Substitutions in a minibinder against a Bacillales condensation domain-containing protein

A glutamate stands out among the valine, threonine and alanine side chains on one helical face of the target, a condensation domain-containing protein from Bacillales. An 82-residue minibinder is modelled against this face. All structures and effects on binding described here come from computation, not measurement.

Target sequence: MVPTLNELIISSHYSLLGSIPNKLRGLTVKLENETLYWKCYFDGEPTEEEKEILNVACTEVIADFPIIKDVKEEYLNYRHPLKMEMLQFWAYLRWEQN

Starting binder sequence: QPPVSLVEMIDEAIEALEDKKQRRFMRRVKKYVEENNYDMLPLPSAKKVVNAAVFFAKNKDAEEVLGQVERLVEKYARRAAQ

The two are predicted to dock like this:
């Protein structure tokens, strides 16, 4: 059963409670063809610890939706003010002064 | 809600798996839970651990993904202790 967009958004937001690293600019998600896409934009090179924290959050989303068969995670050094690209929705979006 | 035994839920998941490699992965998760005394979790947390472990058992390289399950268990155990 494919989750609704709202179910995916709620799961993603809930999984990120207490798990947002300071350098995270944005985290965008898409579920397409049974593949979960988890794309994280950092204001600097992400550390292994930062990636692990967000990987755990991604794992929580995977656990909510048995339809997911594969996962593609990206953790990008993508400093402000480079323009971030949204997949399906923003699970997290840092307030940024332009 | 009272906490549940994650070990018992892992054992139930093992019974539902037919593949030897998948069962072996789940037993490694079980051993980690037992060795660290992470057995008692809220039901929603325990369900997520089991579902994640089954996903990884079926879809990923066991050596790399065991750490992912371990970190999830640790997150939930710490949260439960608060």
């Amino acid at each position: 059963m494919v989750p609704t967009l709202n179910e995916l958004i709620i799961s993603s937001h809930y999984s990120l409670l207490g798990s947002i690293p300071n350098k995270l600019r944005g985290l965008t998600v898409k579920l397409e063809n049974e593949t979960l896409y988890w794309k994280c934009y950092f204001d600097g090179e992400p550390t292994e610890e930062e990636k692990e924290i967000l990987n755990v959050a991604c794992t929580e989303v995977i656990a909510d939706f048995p339809i997911i068969k594969d996962v593609k995670e990206e953790y990008l050094n993508y400093r402000h003010p480079l323009k971030m690209e949204m997949l399906q929705f923003w699970a997290y979006l840092r307030w940024e002064q332009n | 809600q009272p906490p549940v035994s994650l070990v018992e839920m892992i054992d139930e998941a093992i019974e539902a798996l037919e593949d030897k490699k998948q069962r072996r992965f789940m037993r490694r998760v079980k051993k980690y839970v037992e060795e660290n005394n992470y057995d008692m979790l809220p039901l929603p947390s325990a369900k997520k651990v089991v579902n994640a472990a089954v996903f990884f058992a079926k879809n990923k390289d066991a050596e790399e993904v065991l750490g992912q399950v371990e970190r999830l268990v640790e997150k939930y155990a710490r949260r439960a202790a608060q």

The glutamate, target E60, initially meets L72, K75 and Y76 of binder helix 4, whose Q68 and R71 lie further along the same target helix. From binder helix 3, K48 pairs with target D64, N51 hydrogen-bonds to the backbone of target A63, and F55 rests against target I62, I68 and K69. Each mutant is made from, and compared with, the best design so far, called the incumbent.

With K48Y and K75R in place, the binder is predicted to fall far short of the starting design. Binder K48 originally forms a salt bridge with target D64, while K75 pairs with target E60 and hydrogen-bonds to S19 and the S15 backbone. The mutant cannot be placed reliably on the target, so its contacts are unknown, and neither substitution can be singled out.

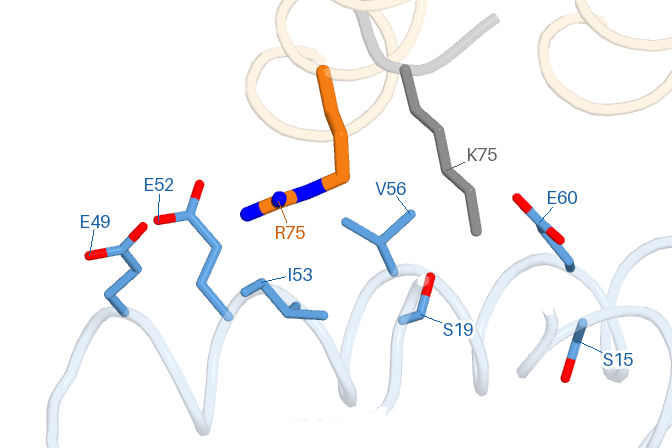
Binder K75R, with the old side chain in gray, the new one in orange, and target residues including S15, S19, V56 and E60 in blue. The close-ups each come from a single predicted structure, whose polar contacts are dashed; the text goes by what most predictions agree on, which may be fewer bonds.

Where K60L and R71H are made, predicted affinity drops steeply. Leucine removes the charge that pairs binder loop residue K60 with target D70, and histidine replaces an arginine lying against target E52 and V56. Again no dependable bound arrangement emerges, leaving the cause unresolved.

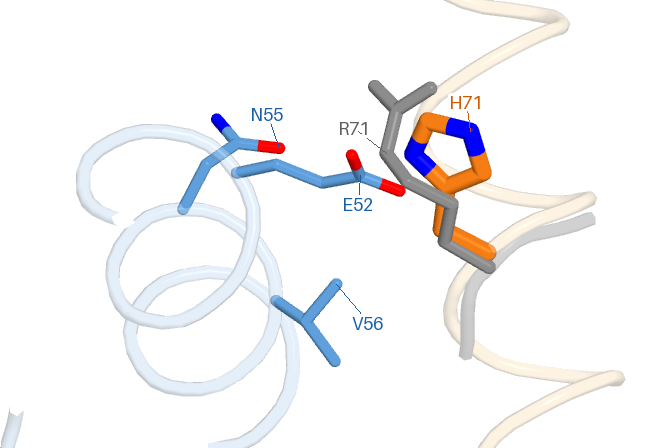
Binder R71H with target E52, N55 and V56.

Following F55N and N59D, the binder is expected to hold the target far less tightly. Asparagine only grazes target I62, A63 and P66, whereas the ring rested on I62, I68 and K69. Binder position 59 loses its faint contact with target K69, and the salt bridge from binder K60 disappears. Lost nonpolar packing is a plausible cause, although the substitutions are not separated.

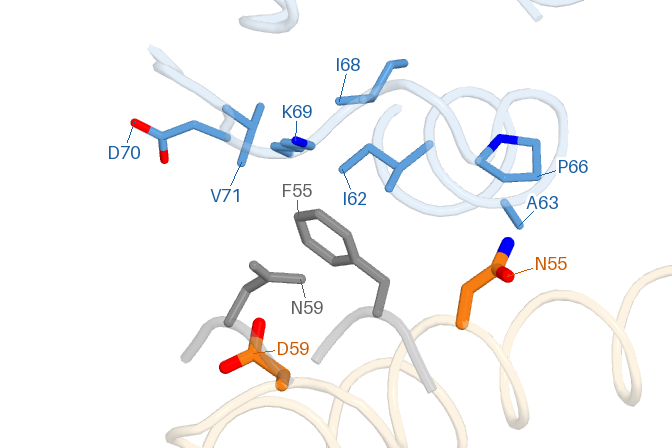
Binder F55N and N59D with target residues including I62, P66, I68 and K69.

With Y76L in place, the modelled binder appears to outbind the incumbent by a wide margin, and the substitution is carried forward. The helix 4 tyrosine hydrogen-bonded to target E60, which leucine scarcely reaches. Binder K48, however, now forms a salt bridge with E60, and binder R71 forms one with target E52. Removing the bulky ring may let a charged partner approach E60 in place of a neutral one.

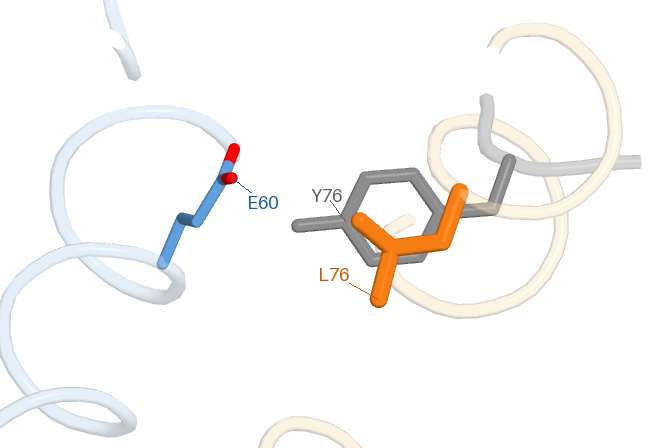
Binder Y76L with target E60.

Where F55I is made, computed affinity falls. In the incumbent, binder F55 spans target I62 and the loop-to-strand stretch from I68 to V71. Isoleucine reaches only target I62 and P66. Hydrophobicity alone therefore seems insufficient, and this patch probably suits the reach and flat face of an aromatic ring.

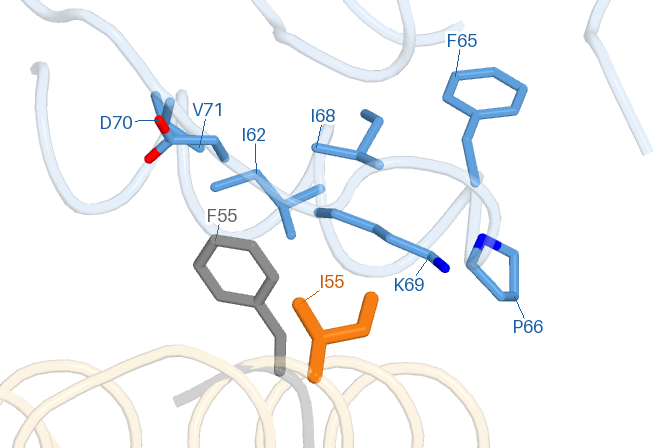
Binder F55I with target I62, F65, P66 and I68 through V71.

Following F55I together with N59M, the binder is predicted to bind less tightly. Isoleucine again gives up target I68 through V71, and the methionine in the binder loop only brushes target K69, D70 and V71. Salt bridges to target D64 and E52 are also lost. Methionine apparently cannot stand in for the missing ring.

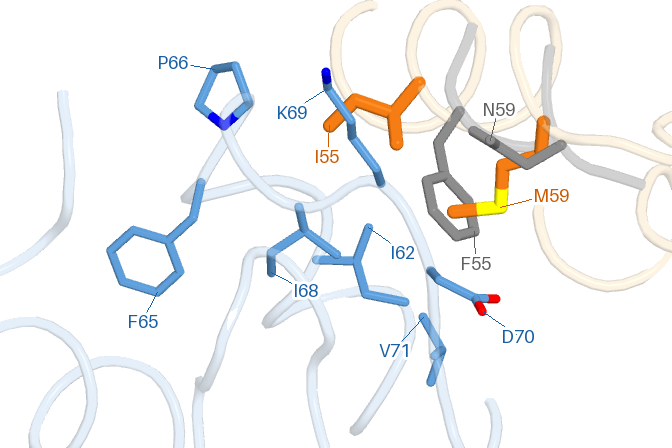
Binder F55I and N59M with target residues including I62, P66, K69, D70 and V71.

With K75T in place, the binder is expected to underperform the incumbent. Threonine keeps this helix 4 position against target V56 but loses the salt bridge to target E60 and the hydrogen bond to the S15 backbone, suggesting that lysine's length and charge matter. Nearby, binder R71 loses its salt bridge and binder R79 leaves target Y14.

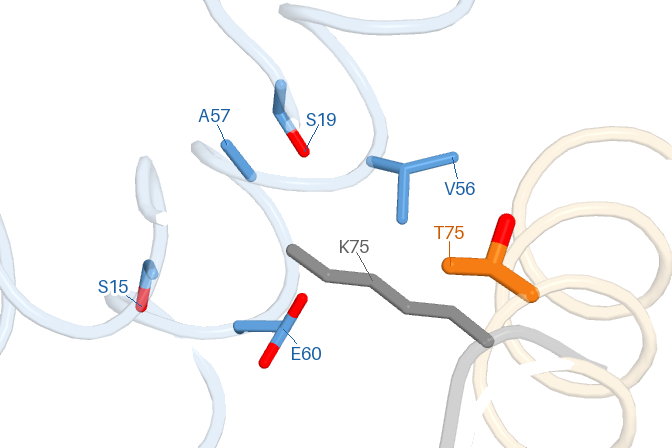
Binder K75T with target S15, S19, V56, A57 and E60.

Where Y38R and V65K are made, predicted affinity climbs, and both join Y76L in the incumbent. Neither binder position, 38 in a loop or 65 in helix 4, touches the target consistently before or after. Binder Q68 regains contact with target N55, but the contacts do not readily explain the improvement.

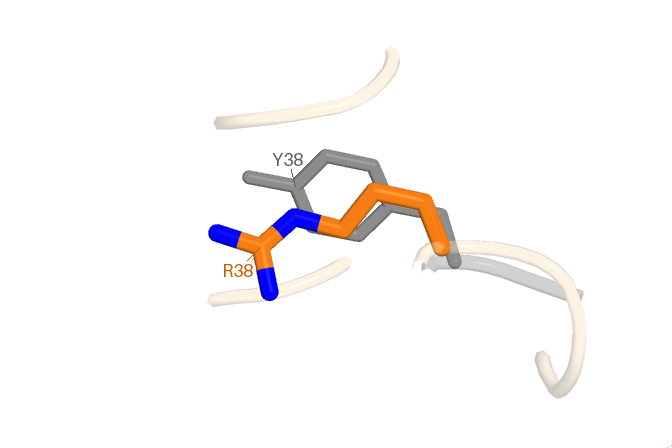
Binder Y38R, with no target residue close enough to be drawn.

Following N59M and L72F, the binder is expected to bind more tightly, and both substitutions are retained. Binder position 59 has no lasting target contact in either form. In helix 4, L72 lay against target T59 and E60, and phenylalanine extends that coverage to V56 and A63, although binder F56 and R71 give up some packing. A larger ring covering these small side chains is a likely explanation, but a contribution from methionine cannot be excluded.

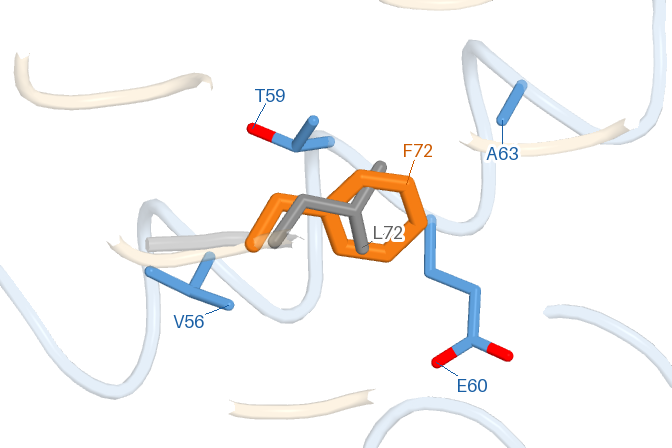
Binder L72F with target V56, T59, E60 and A63.

With F72T and K75Y in place, the modelled binder trails far behind the incumbent. Threonine retains only target T59 from the surface the ring covered. Tyrosine hydrogen-bonds to target S19 and the L17 backbone and still lies against V56 and E60, but it cannot form lysine's salt bridge. The new hydrogen bonds seem not to repay the combined loss of packing and charge.

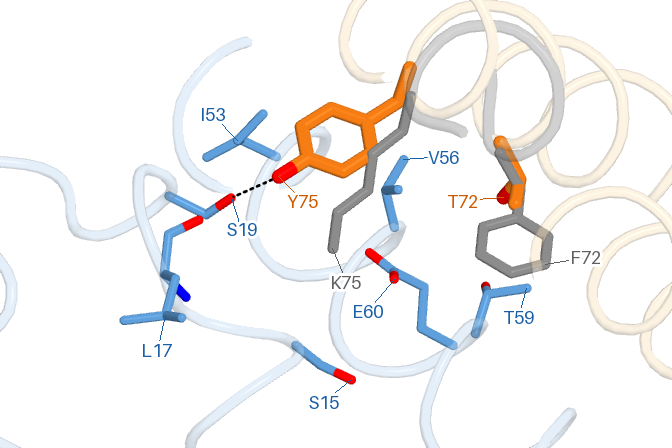
Binder F72T and K75Y with target residues including L17, S19, V56, T59 and E60.

Where R71N is made, computed affinity is essentially preserved, and the incumbent stays. The helix 4 arginine leans on target E52, by now without a salt bridge, whereas asparagine only skims E52 and V56. The small effect suggests that this contact contributes little.

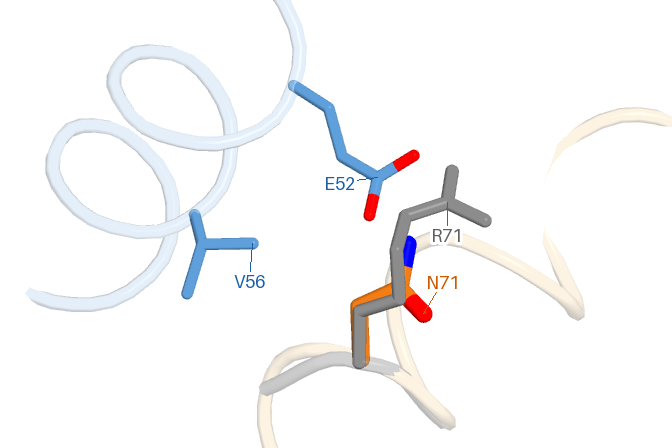
Binder R71N with target E52 and V56.

Following Q68N and L76N, the binder is predicted to bind much more weakly. Binder Q68 hydrogen-bonds to target N55 and T59, but the shorter amide reaches only N55. Asparagine at binder position 76 loses leucine's light touch on target E60, and binder K48 no longer packs against that glutamate. Asparagine is also a poor helix former, so either substitution might unsettle helix 4, although it is tolerated at position 71.

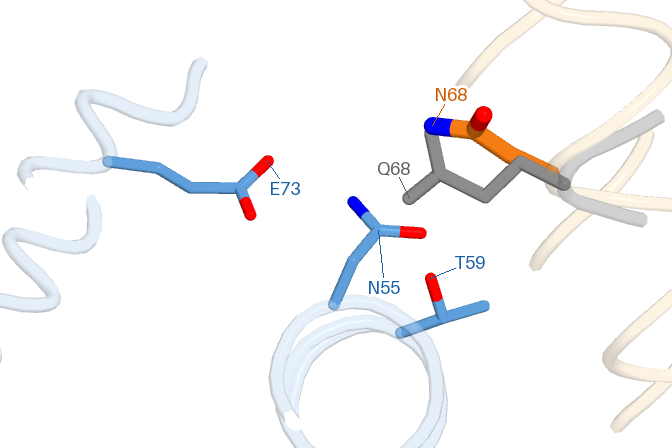
Binder Q68N with target N55, T59 and E73.

With K20P and V73I in place, the binder is predicted to roughly match the incumbent, and neither is kept. Binder positions 20, in helix 2, and 73, in helix 4, make no persistent target contact before or after. That may explain the tolerance, even of a proline.

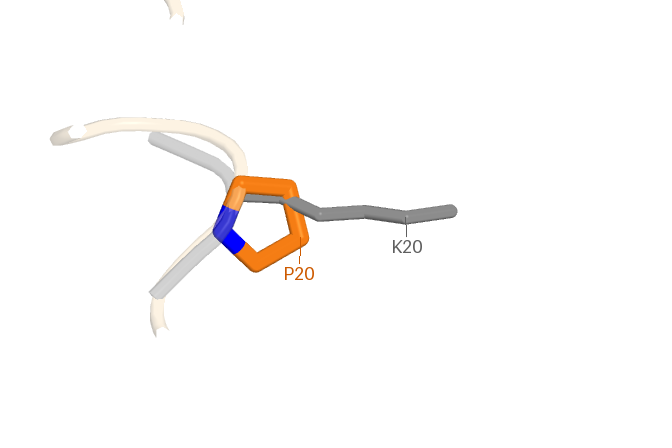
Binder K20P, with no target residue near enough to appear.

Where K48I and R79N are made, modelled affinity falls sharply. Isoleucine keeps contact with target A63 but forfeits lysine's salt bridges to E60 and D64. In helix 4, binder R79 lay against target Y14 and also paired with E60, while asparagine does neither. Withdrawing positive charge from this acidic patch probably accounts for the loss, though each substitution's share is unknown.

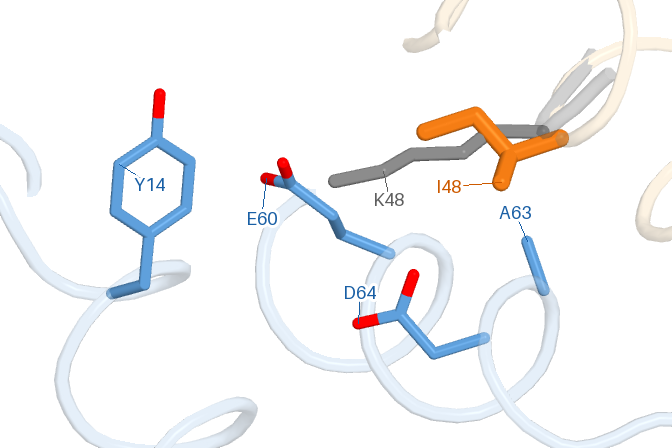
Binder K48I with target Y14, E60, A63 and D64.

Following F55N and F72L, the binder is expected to grip the target far less tightly. The new asparagine hydrogen-bonds to the backbone of target I62 but abandons the ring's packing, while leucine retreats from target V56 and A63. Added contacts from binder A52 and F56 do not appear to compensate. The result agrees with the earlier mutants in suggesting a preference for aromatic side chains at these sites.

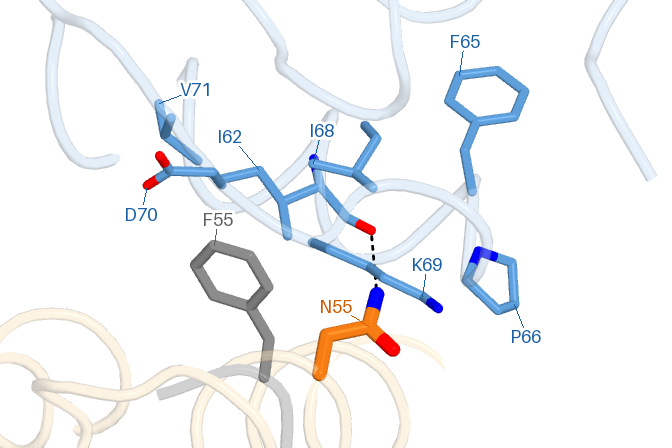
Binder F55N with target I62, F65, P66 and I68 through V71.

With R71K in place, the modelled binder appears about level with the incumbent, which is retained. Lysine keeps the positive charge and rests against target E52 as arginine does. Together with R71N, this points to a permissive position.

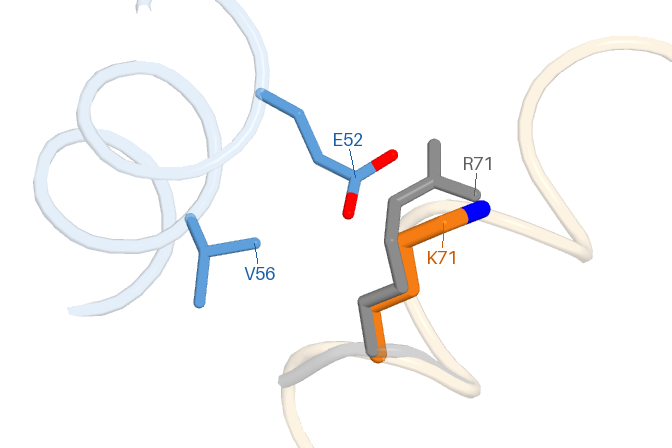
Binder R71K with target E52 and V56.

The best design overall carries Y38R, N59M, V65K, L72F and Y76L. Its interface is modelled with confidence, and it is predicted to bind far better than the starting design.

Final binder sequence: QPPVSLVEMIDEAIEALEDKKQRRFMRRVKKYVEENNRDMLPLPSAKKVVNAAVFFAKMKDAEEKLGQVERFVEKLARRAAQ

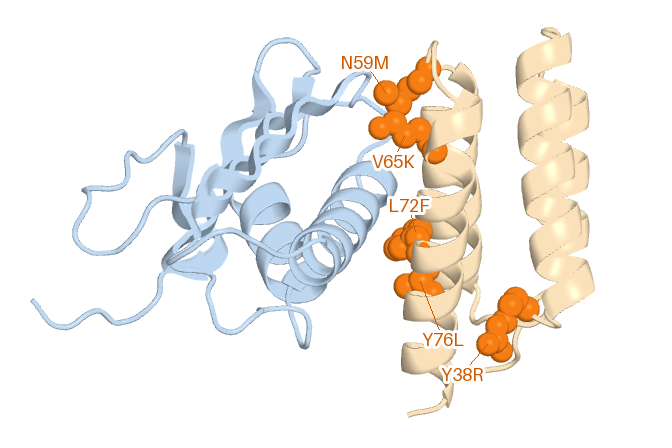
The whole final complex, with the target in pale blue, the binder in pale orange, and side chains that differ from the start as orange spheres.

The predictions favor a binder that meets target E60 and D64 with long, positively charged side chains, here K48, K75 and R79. They also favor aromatic rings at binder position 55, across target I62 and I68 through V71, and at position 72, across target V56, T59, E60 and A63. Amides complete the interface, with binder N51 bonding to the target A63 backbone and binder Q68 reaching target N55 and T59. Leucine is preferred to tyrosine at binder position 76, while position 71 accepts arginine, lysine or asparagine.

On the evidence of single substitutions, the predictions argue against isoleucine at binder position 55 and threonine at 75. Paired substitutions further suggest avoiding small side chains at 55 and 72, asparagines at 68 and 76, and the loss of positive charge around target E60.